# Minibinder interface review: gas vesicle protein K

Target, gas vesicle protein K from unclassified Acidobacteriota (possibly one domain of it): MKGATRRRAAPMRWNPEPEDVQKSVAQLVLTIVEFLRKLMERQAIRRMEQKTLTRKEVEAVGTALMQLERTIREIGDKFGLTPDDLNLDLGAMKLM

Starting design, an 83-residue minibinder: MSEKQRKIKKRLAEALEVFIELFEKNKDDFREDVEALLPLGEDGEERIEEDEGLKEVLEVFEENNGDSLELILEIFEEFLEFS

Folding the sequences together gives this model.
């Protein structure tokens, strides 16, 4: 069953007041965006191996991946988050 | 919203729109790639069932439509407004 309505769950912690809570929220959001970036990279590699993307589409995907990585790094630096803080491994999932 | 936050929001939105456009038109199975990115051993399905947050993330990526990516963008935009 595809539960599309569950995707619209409100971000109940998006309005944190203390700075430590803001960092925890930033870590969660950036972890999700970094996971998305890695997923998009794998999807792009798969389609390039299958030759289902044009050269222009490959360039657009590469640019989008670079923009995501740059955005994640810029925001992470603001909150003192390192790349190791942004992993969706089982240890990090408790933060979600 | 500051000018820096507006630029970051626009840059993120543009990147996500590229992926929505390209991957929705060339539909593919997200589940295999999602599972490859998670360090799930043989107990992977049981861990997914026990963690409501992980389950929601996987549901967002398993749906083959652009609405899931738009929802992620909306969440990120709300975060930028509060930071």

The site was mostly helical, with hydrophobic target residues such as V29, F35, L39 and I75 lying alongside charged ones such as R42, R46 and E74. The binder met it mainly through helices 1 and 3. All structures and binding effects here were computed and would need experiments to confirm them.

Each variant was compared with the template, meaning the best design up to that point. Mutations always refer to the binder.

## The target's L39 region and binder helix 3

F30M replaced a helix 1 ring that rested on the target's L39. The variant was predicted to bind about as well as the template, which was retained. Methionine kept that contact and reached the target's Q43, while binder V34 lost touch with the target's F35. A flexible hydrophobic chain apparently served as well as a ring.

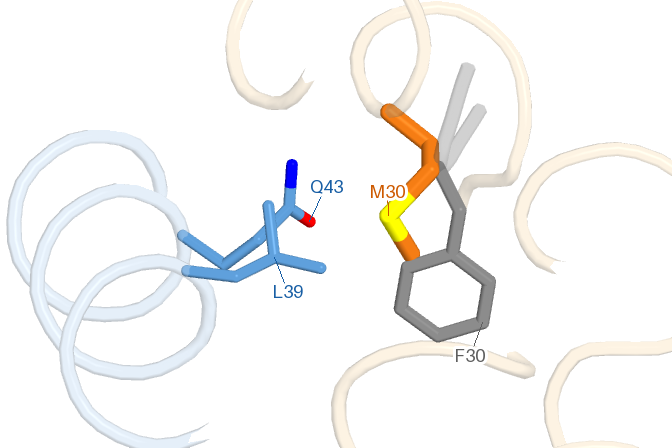
F30M beside the target's L39 and Q43, with the old side chain gray, the new one orange and target residues blue. Only one of the repeated predictions is pictured each time, with dashes for its possible hydrogen bonds; the description keeps to bonds found in a majority of the models.

D33W removed an aspartate that formed salt bridges with the target's R42 and R46 and a hydrogen bond with Q43. The computed verdict was a loss. No reliable pose emerged, but a bulky, uncharged indole probably suited the two arginines poorly.

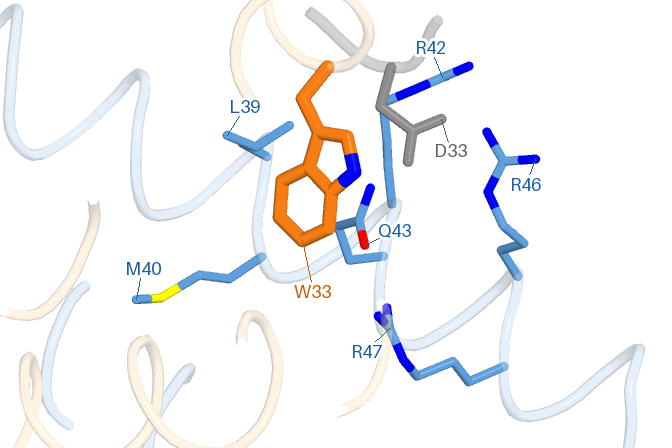
D33W laid onto the earlier design's pose, near the target's R42, Q43 and R46.

F76I changed a helix 3 residue lying against the target's V29, L30, V33 and I75. Modelling left the interface about as strong as before, and the mutation was not kept. Isoleucine held only V29 and V33 of these, while binder I8 picked up I75, suggesting that the ring was dispensable.

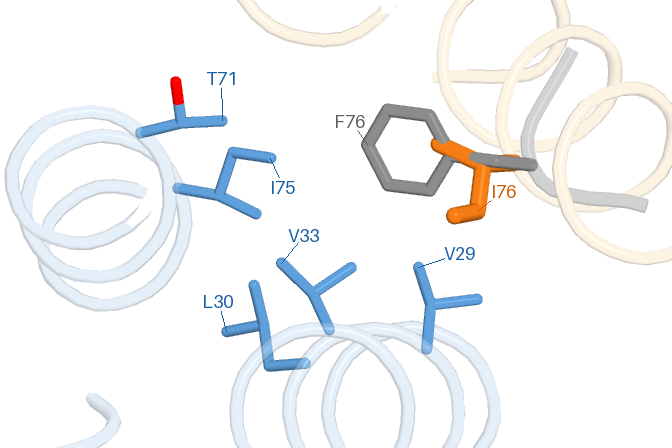
F76I among the target's V29, L30, V33, T71 and I75.

D67Q altered a helix 3 position with no consistent target contact. The variant was expected to be an equally effective binder and was set aside. Glutamine found no lasting partner either, which probably explained the indifference.

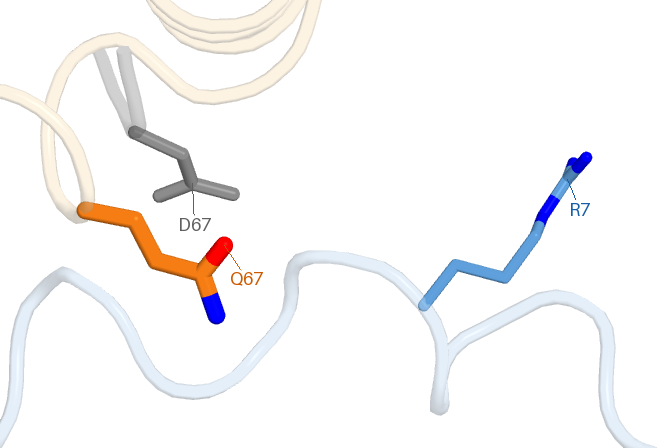
D67Q shown with the target's R7.

## The target's F35 patch and binder helix 1

L38I changed a loop leucine that packed against the target's F35 and L88. The computed result was neutral, and leucine stayed. Isoleucine only grazed F35, though new contacts from binder F19 to the target's L36 and binder D33 to Q43 may have compensated.

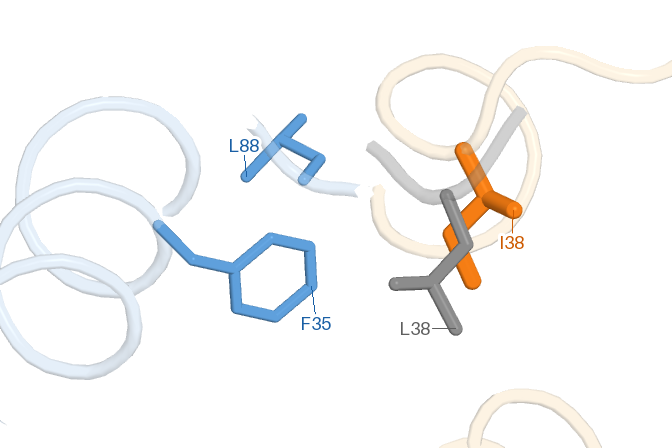
L38I next to the target's F35 and L88.

L37D and L54A came together: binder L37 had touched the target's F35, K38, L39 and R42, and L54, in helix 2, had touched M93. The pair was predicted to weaken the interface. The variant could not be placed with confidence. Both mutations removed hydrophobic surface, but this comparison could not separate their effects.

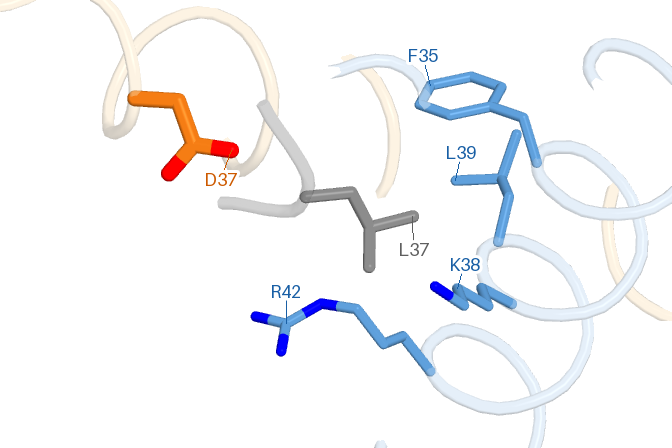
L37D laid onto the earlier design's pose, by the target's F35, K38, L39 and R42.

V34E put a charge where valine had packed against the target's F35 and L39. The variant was modelled as a weaker binder. Its pose was uncertain, but burying a carboxylate against two nonpolar side chains would be costly, a likely reason for the decline.

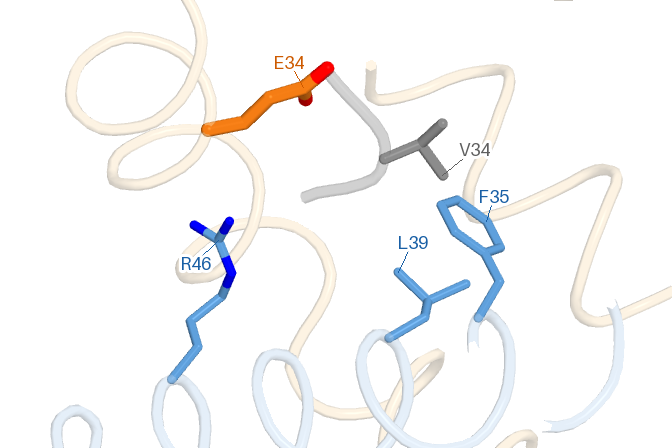
V34E laid onto the earlier design's pose, near the target's F35, L39 and R46.

F19L was paired with L54A, shrinking both a ring that touched the target's M40, V61, A64 and L65 and the leucine on M93. The computed verdict was neutral, and neither was adopted. With no dependable pose, this was weak evidence that either position tolerated trimming.

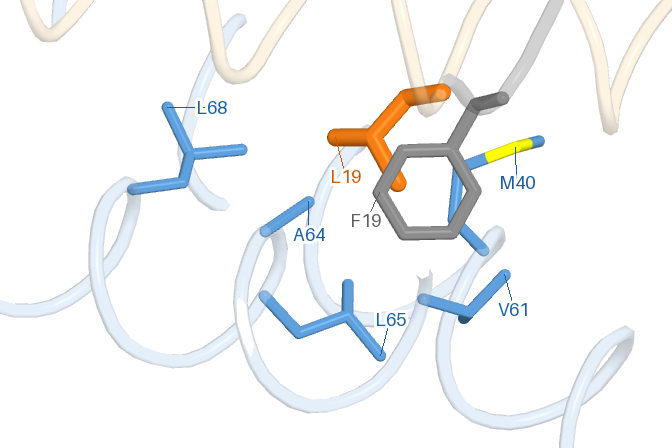
F19L with the target's M40, V61, A64, L65 and L68.

E14S in helix 1 and N65P in helix 3 replaced two residues without a persistent target contact. Together they were predicted to strengthen the interface greatly, and the variant became the template. S14 merely brushed the target's Q67, and P65 made no stable contact. Elsewhere, binder F19 gained the target's L36, L22 gained M40, and K25 formed a backbone hydrogen bond with R47. Binder F61 left the target's F35 and L39, and D33 lost its hydrogen bond to Q43.

The effect seemed indirect, perhaps a reseating of the helices, since proline restricts the backbone and serine removed a charge. Neither mutation could be credited individually.

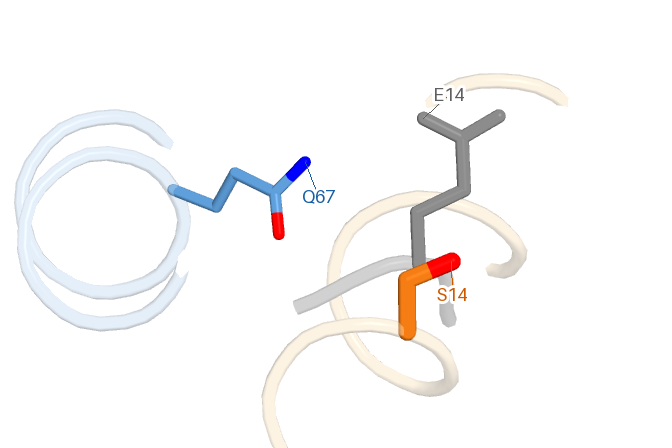
E14S beside the target's Q67.

L37D was then made alone, on a template whose leucine lay against the target's F35, K38 and L39. The variant was expected to be a far weaker binder. Aspartate formed a salt bridge with the target's R42 but gave up the leucine's packing, and binder K25 lost the target's R47 and L53. An exposed ion pair apparently could not repay the lost hydrophobic burial, consistent with the earlier double mutant.

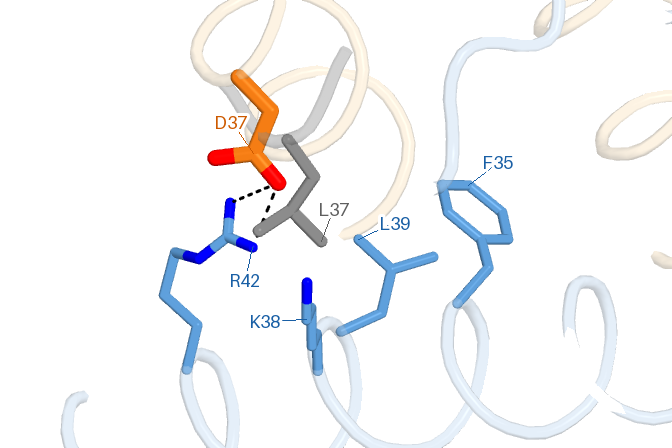
L37D among the target's F35, K38, L39 and R42.

## Helix 3 and the interface margins

F76V shortened the residue that now packed against the target's V29 and I75. The computed verdict was a gain, and this variant became the template. Valine touched both only lightly, but binder L12 gained the target's T71, and binder I75 and F79 both gained V29. Less bulk may have let the neighbours settle closer. The larger isoleucine had been neutral here, although on a different template.

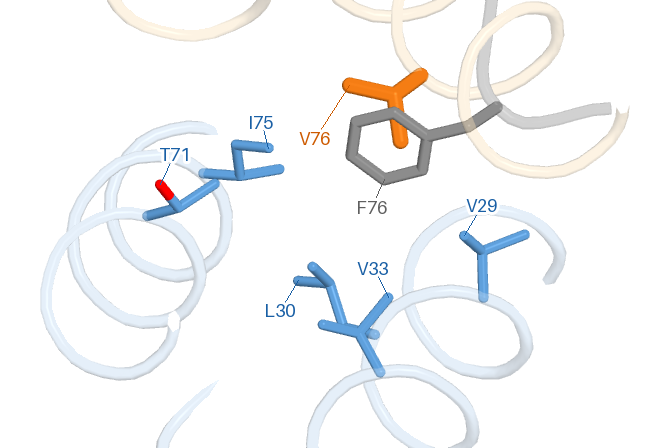
F76V facing the target's V29, L30, V33, T71 and I75.

S83A changed the binder's C-terminal serine, which just reached the target's K78. Modelling indicated a weaker interface. Alanine packed against the target's K78 and F79, so the added contact did not explain the result. The missing hydroxyl, a possible hydrogen-bond partner for lysine, may have mattered more.

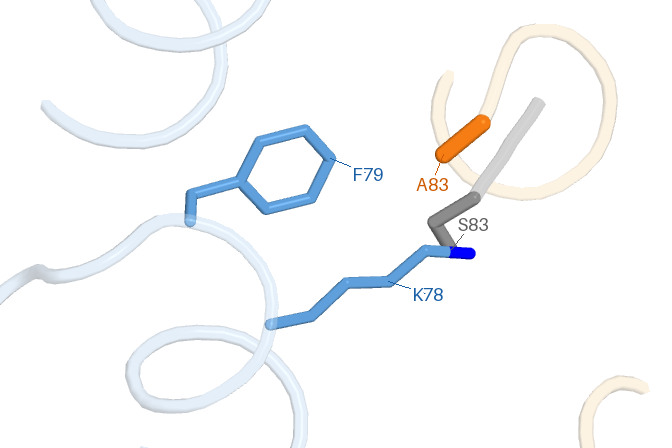
S83A near the target's K78 and F79.

G53W added a large ring at a helix 2 position that had no regular target contact. The variant was predicted to bind equally well and was not carried forward. Tryptophan only skimmed the target's L90, probably burying too little to help, and binder D29 lost a salt bridge to the target's R47.

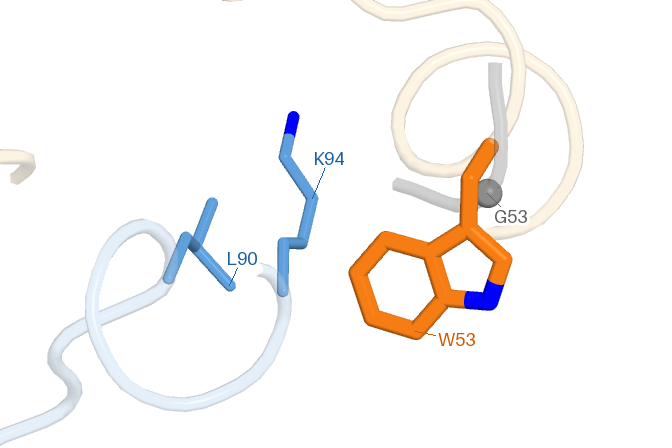
G53W with the target's L90 and K94.

## Helix 1 and the loops

A15V enlarged an alanine that sat against the target's A64 and L68. The computed result was a loss. Valine retained only A64. Binder F19 shifted from the target's L39 to L68, and V18 lost M40, despite a few new contacts elsewhere. A branched side chain probably crowded this close approach between helices.

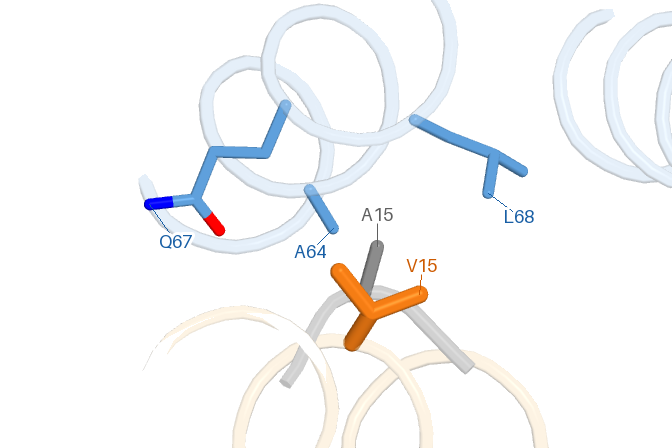
A15V against the target's A64, Q67 and L68.

R47P and F82M changed a binder loop arginine that grazed the target's L90 and G91, and a helix 3 ring resting on Q22. The pair was predicted to weaken the interface. P47 had no sustained contact, M82 kept Q22, and the salt bridge from binder D29 to the target's R47 disappeared. Proline may have strained the loop, but this variant did not isolate it.

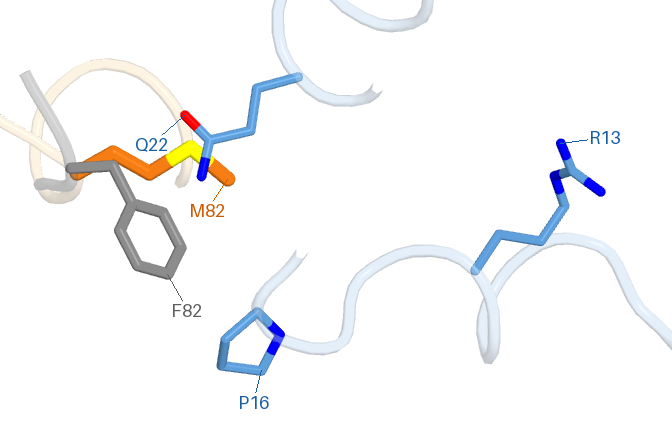
F82M with the target's R13, P16 and Q22.

A36G and L54W altered an alanine on the target's R42 and a leucine now on L90. The variant was modelled as a much weaker binder. Glycine scarcely reached R42, and tryptophan packed on the target's F35 instead of L90. Glycine could have loosened helix 1, or the indole could have crowded the F35 patch; their shares remained unknown.

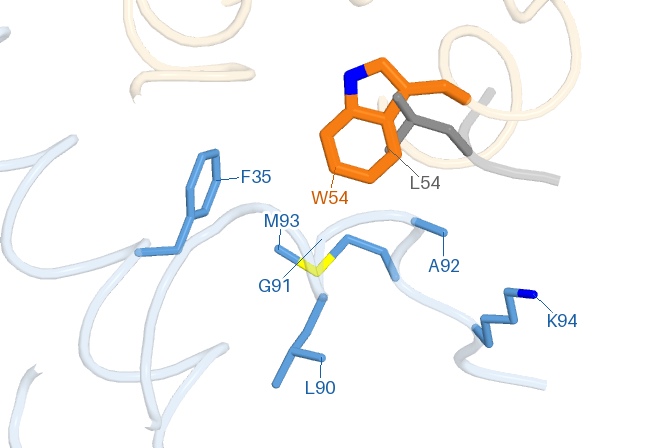
L54W near the target's F35 and residues L90 to K94.

L38I returned on this template, where leucine touched the target's F35 and L90. The computed verdict was a loss. Isoleucine exchanged both for L88, while binder L12 lost the target's T71 and binder I75 lost V29. The same mutation had earlier been neutral, so the cost of its weaker F35 contact seemed to depend on the surrounding fit.

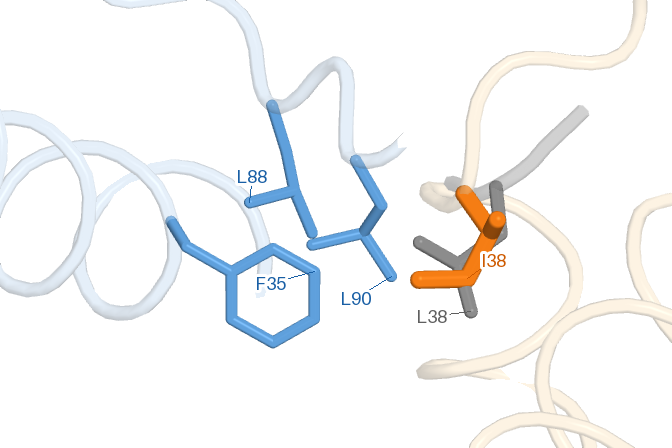
L38I beside the target's F35, L88 and L90.

## The surface around the target's V25

F79V trimmed a helix 3 ring that packed against the target's V25, A26, V29 and F79. It was predicted to strengthen the interface, and the variant became the template. Valine kept all but V29, which binder V76 now packed against, while binder I72 gained the target's I32 and L80 gained I75. As at position 76, a smaller side chain may have let helix 3 lie closer. The salt bridge from binder D29 to the target's R47 was lost again, suggesting it was not decisive.

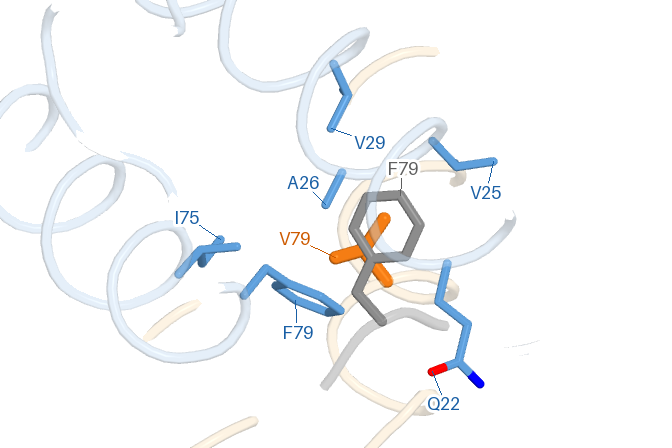
F79V among the target's Q22, V25, A26, V29, I75 and F79.

F82M, made alone, replaced a ring now touching the target's Q22, V25 and F79. The variant was expected to bind as well as the template, which stayed unchanged. Methionine kept Q22 and V25. This pointed to R47P as the likelier liability in the earlier pair, though the templates differed.

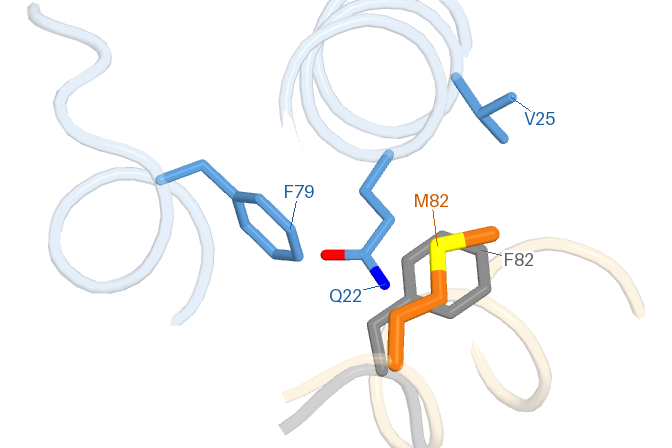
F82M next to the target's Q22, V25 and F79.

## What the target wants

The best design carried E14S, N65P, F76V and F79V. It was predicted to bind far better than the start, with a confidently modelled interface.

Final design: MSEKQRKIKKRLASALEVFIELFEKNKDDFREDVEALLPLGEDGEERIEEDEGLKEVLEVFEENPGDSLELILEIVEEVLEFS

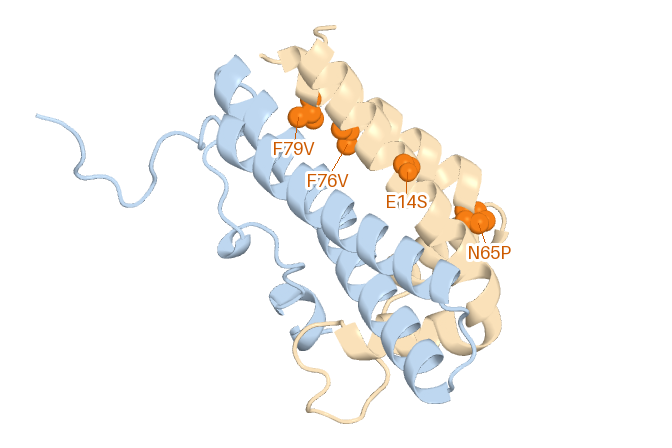
The final complex, with the target pale blue, the binder pale orange and side chains that differ from the start as orange spheres.

The predictions favored a hydrophobic face on binder helix 1: a small A15 against the target's A64 and L68, V18, F19 and L22 around M40, and nonpolar V34 and L37 on F35 and L39. Position 30 accepted phenylalanine or methionine, and leucine was the safer choice at 38. At the polar rim, they favored keeping binder D33 by the target's R42 and R46 and serine at 83 by K78. Binder R11 also paired with the target's E74, but was never varied.

On helix 3, the predictions favored compact valines at 76 and 79 against the target's V25, A26 and V29, with either phenylalanine or methionine at 82. S14 and P65 were supported only as a pair. The changes to avoid were acids at 34 or 37, even with a salt bridge on offer, tryptophan at 33, extra bulk at 15, and the combinations A36G with L54W and R47P with F82M.